Interviewer: A tyrosine on one of the target's helices sits in the middle of this site, with binder helices on either side of its ring. The target is DNA-directed RNA polymerase subunit beta from Nocardia, possibly just one domain of it, and the design is a 65-residue minibinder.

The target sequence is MCGLAAVVRPGTGRIVMPAGSVWALRMTAGLGQAVRHDLHSRRYAVGPIVSHPRSGTWTFLVRPDLPESDRLFAQLYGVGVAVHRYGGEIALPSPGDRPFTMRQWVEPLRDRFRPSAAMVVAAVSRCLPVGKIDLRLLDDEPTAR

The starting binder is DSEDEDYIDNLKRYLKILERNNASQKAVDELKKIYERAKASMPKHDPDALEKLELEAMKVLASLQ

Co-folded model of the target and the binder:
Amino acid sequence: MCGLAAVVRPGTGRIVMPAGSVWALRMTAGLGQAVRHDLHSRRYAVGPIVSHPRSGTWTFLVRPDLPESDRLFAQLYGVGVAVHRYGGEIALPSPGDRPFTMRQWVEPLRDRFRPSAAMVVAAVSRCLPVGKIDLRLLDDEPTAR
Amino acid sequence: DSEDEDYIDNLKRYLKILERNNASQKAVDELKKIYERAKASMPKHDPDALEKLELEAMKVLASLQ
Repeated sequence: MCGLAAVVRPGTGRIVMPAGSVWALRMTAGLGQAVRHDLHSRRYAVGPIVSHPRSGTWTFLVRPDLPESDRLFAQLYGVGVAVHRYGGEIALPSPGDRPFTMRQWVEPLRDRFRPSAAMVVAAVSRCLPVGKIDLRLLDDEPTAR
Repeated sequence: DSEDEDYIDNLKRYLKILERNNASQKAVDELKKIYERAKASMPKHDPDALEKLELEAMKVLASLQ
């Protein structure tokens, strides 16, 4: 077991895990590729990444360490990054998935490691024009877990 | 809790942000339409549809830059 509370959803056969114990940062595939490259070039461990071909997005599984900031989340949404948290589920690649239309691992799930969400957001900011994300918003204390 | 609910909760949060920051009524109306389509999609349990609606919502927020 990889430290995830993953379950098979009845009726669909999809494998899901609760997002509340792990947050997800969903972003466009192009941005996700740039962020993965940026983290690798800085020798950070990237953690698990899922591709969602039908929506053209990648999902980074991360630790829930962002402050509850409406401004930060709106800035992220405005550059194509969604934060998923608080009791939701994240669909994982499943054995029954078909190629080309189903979720796939970009970075496999190997262990319990998850990078800091704040660190991934910093990488997002580095991959964008200056001033799109105010990184000082990351210095606020998280309001709740 | 389900993945579908997480998408709906995100849309609600962004709608509240737009309203509290006096965003244009055009942007508020567009996000409300996306939110209603997302709620209508929930009984189908189609997270791929919700993922696409989330991208539409992101474009609304991006247009406010």

How do they meet?

Designer: The structures and binding effects here are all computed, and none is measured. That tyrosine is the target's Y77. Binder helix 1 runs past target D70, F73 and H84, while helix 3 stretches from Y77 to a basic patch formed by target R26, R54 and R103.

Interviewer: The first candidate is M58W. Binder M58, on helix 3, lies against target Y77, G80, V81 and A82. What does tryptophan do there?

Designer: It makes a far poorer predicted binder than the starting design. No reliable pose emerges, but the rigid double ring is probably too large for a spot so close to the target's backbone.

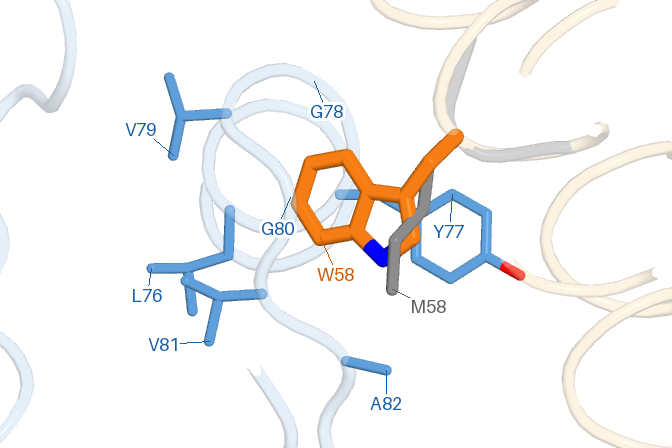
M58W is laid onto the earlier pose, with the old side chain gray, the new one orange and target residues, including Y77, G80 and A82, blue. Each close-up shows one of several predicted models, with close polar atoms joined by dashes; only those that persist from model to model count as bonds in the text.

Interviewer: Binder D48, also on helix 3, forms a salt bridge with target R54. How does D48I fare?

Designer: The modelled interaction gets much weaker, and the binder's placement becomes uncertain. Isoleucine cannot pair with arginine, so losing the charge is the likely cost.

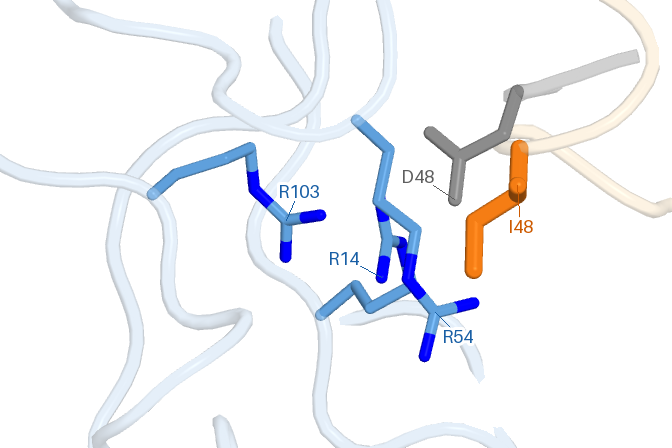
D48I is shown with target R14, R54 and R103.

Interviewer: What about M58L, replacing the methionine that touches target Y77 and G80 through A82?

Designer: It underperforms the start in silico, with no dependable pose. Leucine is similarly sized and hydrophobic, which suggests that shape matters: its forked end may fit where methionine lies only awkwardly.

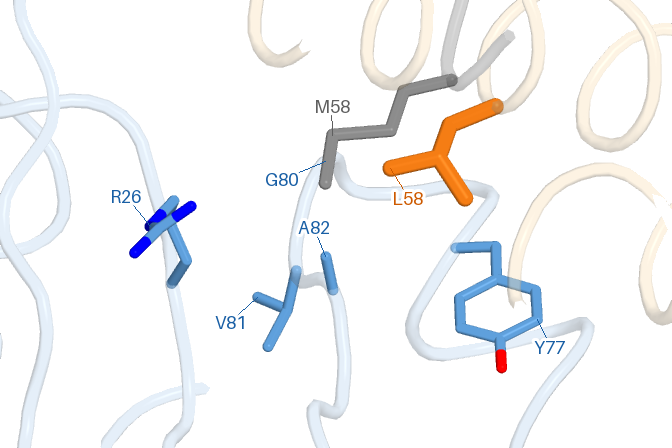
M58L appears beside target R26, Y77, V81 and A82.

Interviewer: Binder E54, in helix 3, pairs with target R26, hydrogen-bonds to H84 and rests against Y77 and A82. What comes of E54K?

Designer: A poorer predicted binder than the start. Its position is unresolved, but reversing the charge presumably turns the attraction to R26 into repulsion.

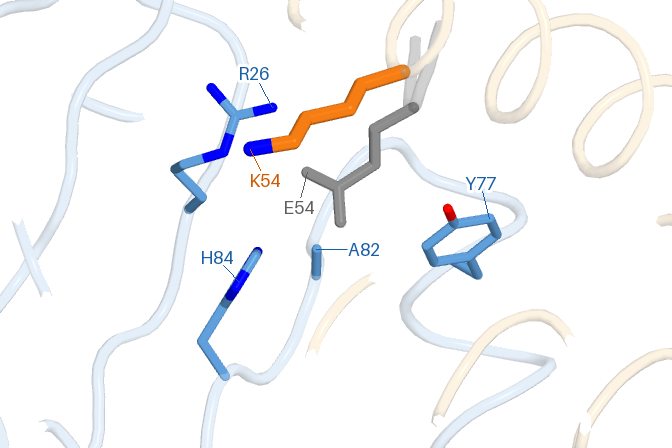
E54K is overlaid on the earlier pose among target R26, Y77, A82 and H84.

Interviewer: M58I puts isoleucine where methionine meets target Y77 and G80 through A82. What happens?

Designer: The modelled interaction gets weaker than the start's, and there is no trustworthy pose. Isoleucine branches right beside the backbone and may lack the reach to lie along this surface.

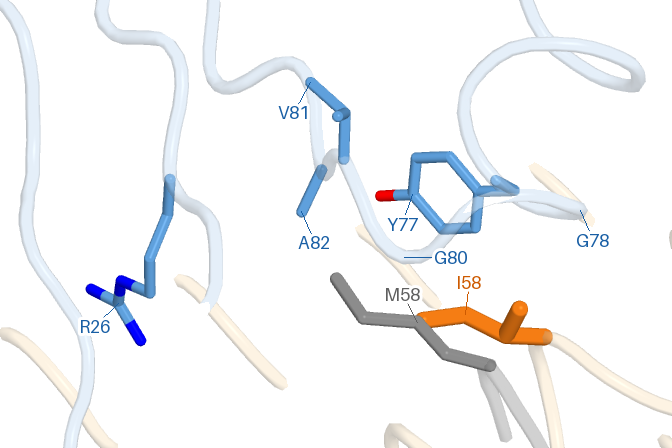
M58I is drawn with target Y77, G80, V81 and A82.

Interviewer: Next door, binder A57 touches target Y77. How does A57I compare?

Designer: It underperforms the start by a wide margin in silico. Without a settled pose I can only infer that the bulkier side chain crowds the tyrosine, where a methyl group fits.

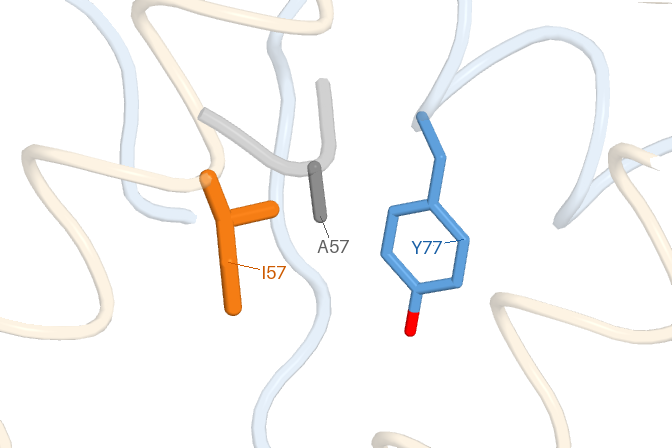
A57I is shown next to target Y77.

Interviewer: On helix 1, binder E3 makes a salt bridge with target R103 and a hydrogen bond to the backbone of A91. What does E3Y do?

Designer: Predicted binding is about unchanged, so the start remains the best design so far. The tyrosine gives up those links and leans on target E89. Binder D6, R13 and Y14 gain contacts with target R85, D70 and A74, respectively, while binder R20 loses its bridge to D70 and A62 leaves G78. The gains and losses may cancel.

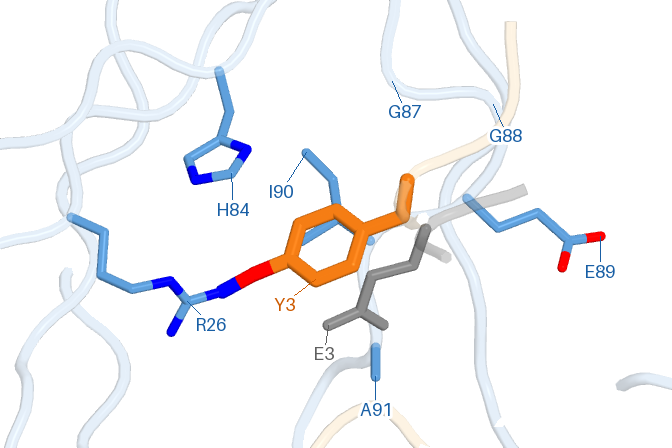
E3Y appears with target R26, H84, E89 and A91.

Interviewer: Binder R13, further along helix 1, lies on target F73, close to the like charge of target R85. And R13T?

Designer: That is a far poorer predicted binder, with no clear placement. Any relief from repulsion seems to be outweighed, perhaps because threonine is too short to cover F73 and is less comfortable in a helix.

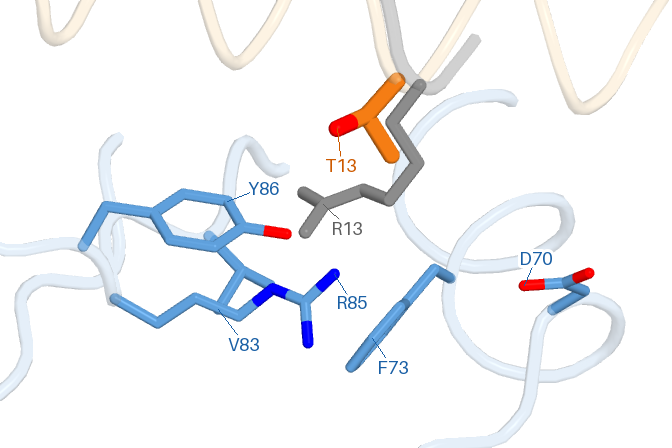
R13T is drawn near target D70, F73 and R85.

Interviewer: S2Q/E54W changes binder S2, which just grazes target E89, together with E54, the partner of target R26, H84, Y77 and A82. What is the result?

Designer: The modelled interaction gets much weaker, and no convincing pose is left. Losing the acid beside R26 would fit with E54K, but the two replacements cannot be separated here.

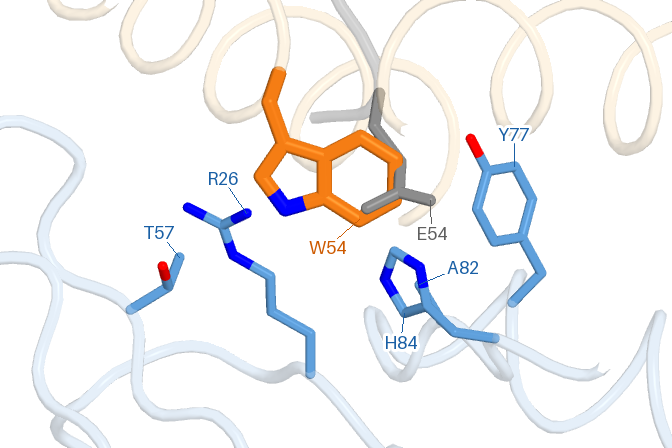
E54W is shown among target R26, Y77, A82 and H84.

Interviewer: Binder N10 hydrogen-bonds to the backbone of target V83, and binder A62, late in helix 3, sits against target G78. What about N10S/A62S?

Designer: It heavily underperforms the start in silico, and its pose is uncertain. Serine may be too short to reach V83, or too polar beside G78. Either or both could be responsible.

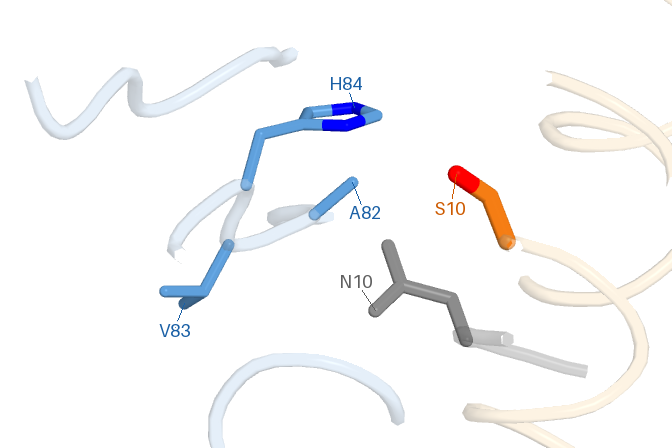
N10S appears beside target A82, V83 and H84.

Interviewer: D1M/S2N alters the binder's tip, where D1 brushes target Y86, G88 and E89, and S2 skims E89. How does it do?

Designer: It is a better predicted binder and becomes the best design so far, so both replacements carry forward. N2 settles against target G88, M1 finds no lasting partner, and binder I17 loses touch with target A74. The new loop contact may help, though neither replacement can take the credit alone.

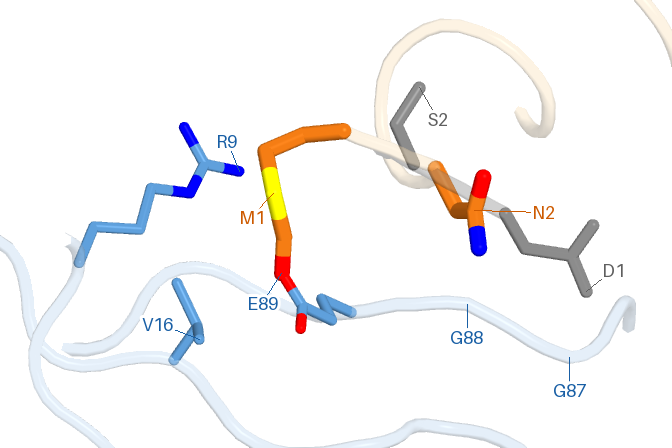
D1M/S2N is shown near target G87, G88 and E89, with the old binder laid onto the new pose.

Interviewer: In that design, E51 on binder helix 3 pairs with target R103, hydrogen-bonds to H52 and S55, and has a backbone hydrogen bond with R26. What follows from E51K?

Designer: The modelled interaction gets far weaker. The binder cannot be placed with confidence, but a lysine between target arginines would probably be repelled and disrupt the polar network.

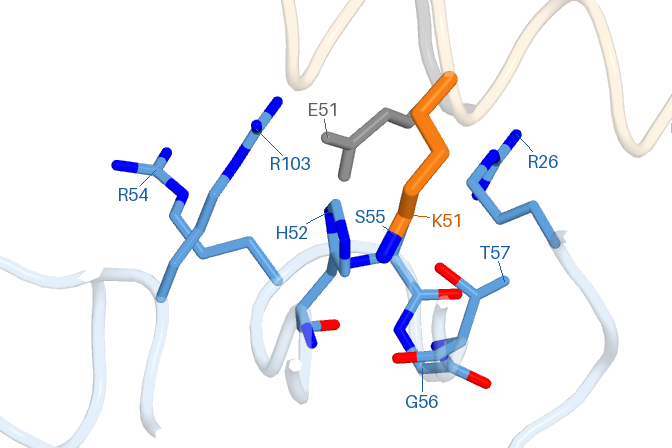
E51K is overlaid on the earlier pose with target R26, H52, S55 and R103.

Interviewer: Binder L61, near the end of helix 3, contacts target A74 and Y77. What does L61V bring?

Designer: It outperforms the best design so far by a large margin in silico and is kept. Valine still touches Y77 but no longer A74. Over on helix 1, binder N10 meets target H84, and R13 and Y14 hydrogen-bond to the backbone of target V83. Binder N2 and E54 lose their packing against G88 and Y77, respectively. The shorter side chain may let helix 1 seat more closely.

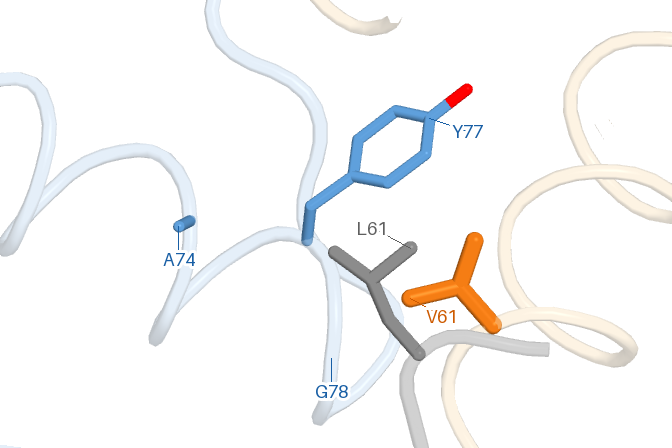
L61V is drawn with target A74, Y77 and G78.

Interviewer: Binder Y14 now has that bond to V83, as well as contacts with target F73 and Y77. How does Y14L turn out?

Designer: The modelled interaction gets stronger, making this the best design so far. Leucine loses the hydrogen bond but nestles among F73, A74 and Y77. Binder E3 gains target Y86, and D6 gains H84 and a bond to the backbone of R85, although some contacts go, including binder R13's bond to V83. A compact hydrophobic group seems to suit the space between the target's rings.

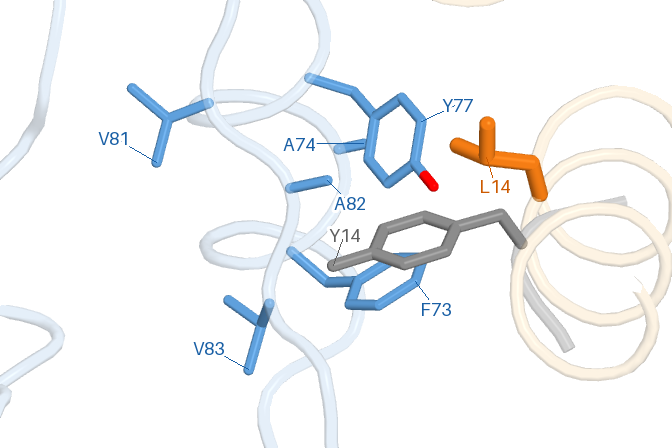
Y14L appears among target F73, A74, Y77 and V83.

Interviewer: M58F/A62G replaces the binder's methionine against target Y77 and G80 through A82, plus its alanine against G78. Where does that land?

Designer: About level in silico, so it is not carried forward. Phenylalanine keeps methionine's partners and adds target T28, while glycine hardly reaches G78 and binder E54 stops packing against H84. A flat single ring apparently fits this surface.

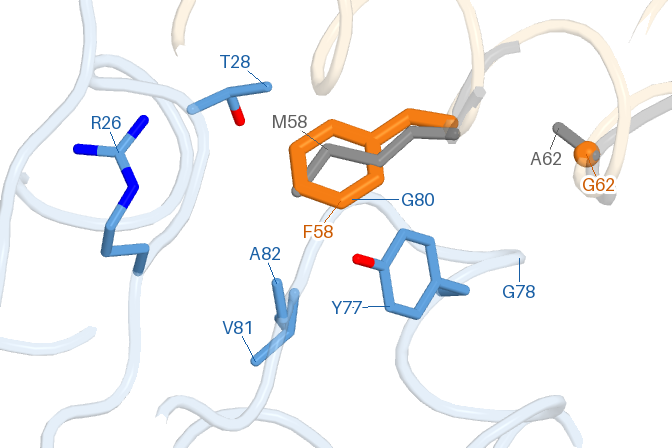
M58F/A62G is shown with target T28, Y77, G78 and A82.

Interviewer: In the best design so far, binder R13 forms a salt bridge with target D70 while lying on F73. What about R13L?

Designer: It is a much poorer predicted binder. Leucine touches both residues but cannot pair with the acid. Binder K16 picks up a bridge to D70, while E3 loses target Y86 and R103, and Y7 loses its packing with R26. Arginine's reach and charge may help to position the whole helix.

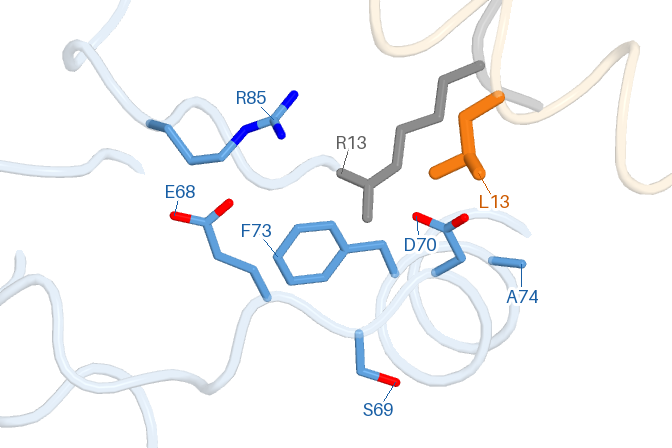
R13L is drawn beside target D70, F73 and A74.

Interviewer: And M58F alone, at the methionine facing target Y77 and G80 through A82?

Designer: The modelled interaction holds about steady, and methionine stays. The ring again adds T28, but binder E54 loses its contacts with Y77 and its packing against H84, possibly offsetting the gain. The similar result also suggests that A62G matters little alongside F58.

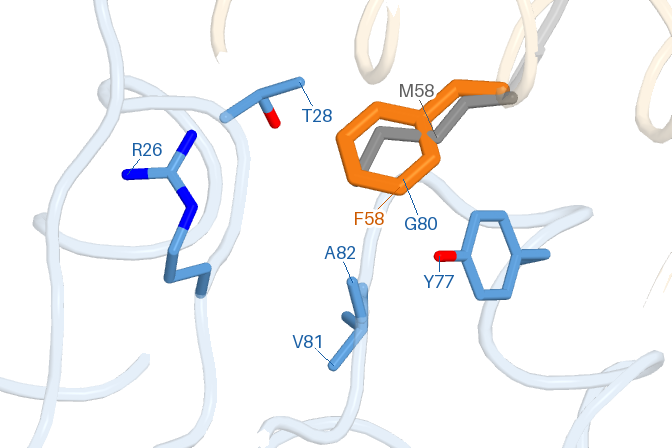
M58F appears with target T28, Y77, V81 and A82.

Interviewer: R13M/E51Y changes the binder's arginine at target D70 and F73, and its glutamate at target R26, H52, S55 and R103. What is predicted?

Designer: It greatly underperforms the best design so far in silico. The binder shifts, with M13 only grazing target R85 and Y51 resting on S55 and T57. Both positions lose their salt bridges, and binder D6 loses its hydrogen bonds to H84 and R85. The missing charges plausibly matter, though their shares are unknown.

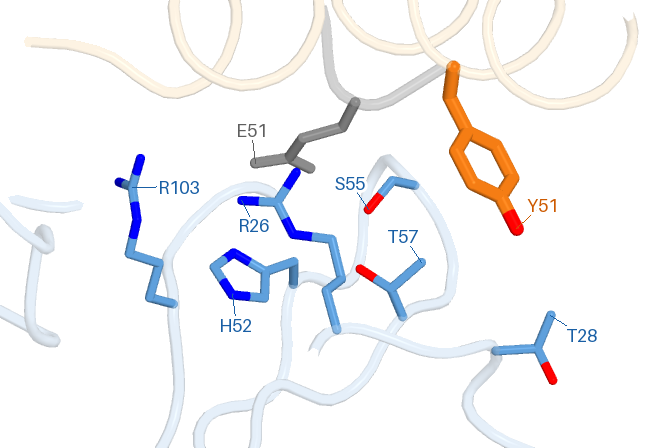
E51Y is shown among target R26, H52, S55, T57 and R103.

Interviewer: How does R13I do, in place of that same arginine against target D70 and F73?

Designer: It is a poorer predicted binder. Isoleucine touches D70 but loses F73. Binder K16 again bridges to D70, and E3 again loses Y86 and R103. As with leucine, a neighbouring lysine seems unable to stand in for the arginine.

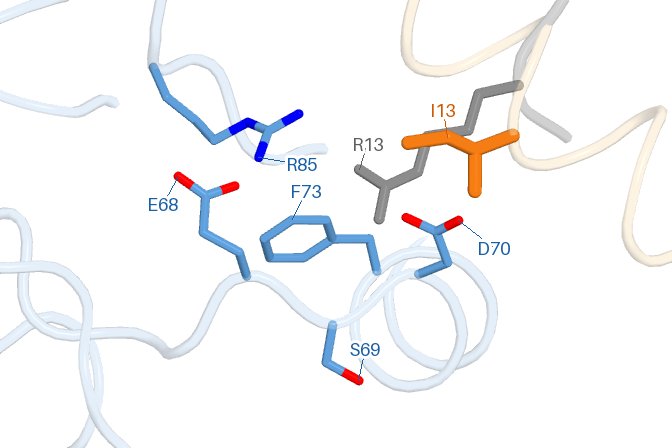
R13I is drawn near target D70, F73 and R85.

Interviewer: Which design comes out best overall?

Designer: The one carrying D1M/S2N/Y14L/L61V, a far better predicted binder than the start, with a confidently modelled interface.

Its sequence is MNEDEDYIDNLKRLLKILERNNASQKAVDELKKIYERAKASMPKHDPDALEKLELEAMKVVASLQ

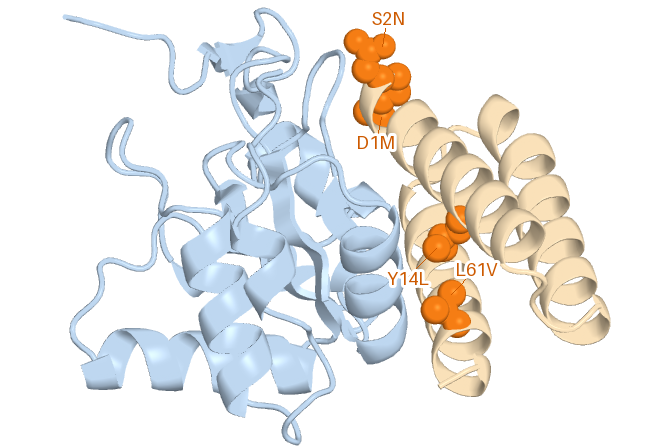
The whole final complex shows the target in pale blue and the binder in pale orange, with side chains that differ from the start as orange spheres.

Interviewer: So what does this target want from a binder?

Designer: Around target F73, A74 and Y77, the predictions favor compact hydrophobic side chains: leucine at binder position 14, alanine at 57 and valine at 61. Position 58 takes methionine or phenylalanine, whereas leucine, isoleucine and especially tryptophan are disfavored, at least in the starting design.

Around that core they favor complementary charges. Binder D48, E51 and E54 face target R54, R103 and R26, respectively, and binder R13 covers F73 while pairing with D70. Binder D6, Y7 and N10 supply hydrogen bonds in the model, though no candidate isolates their value, and the binder's first three positions appear more tolerant. The predictions argue against putting lysine or a hydrophobic residue in place of those helix 3 acids, shortening R13, or crowding target Y77.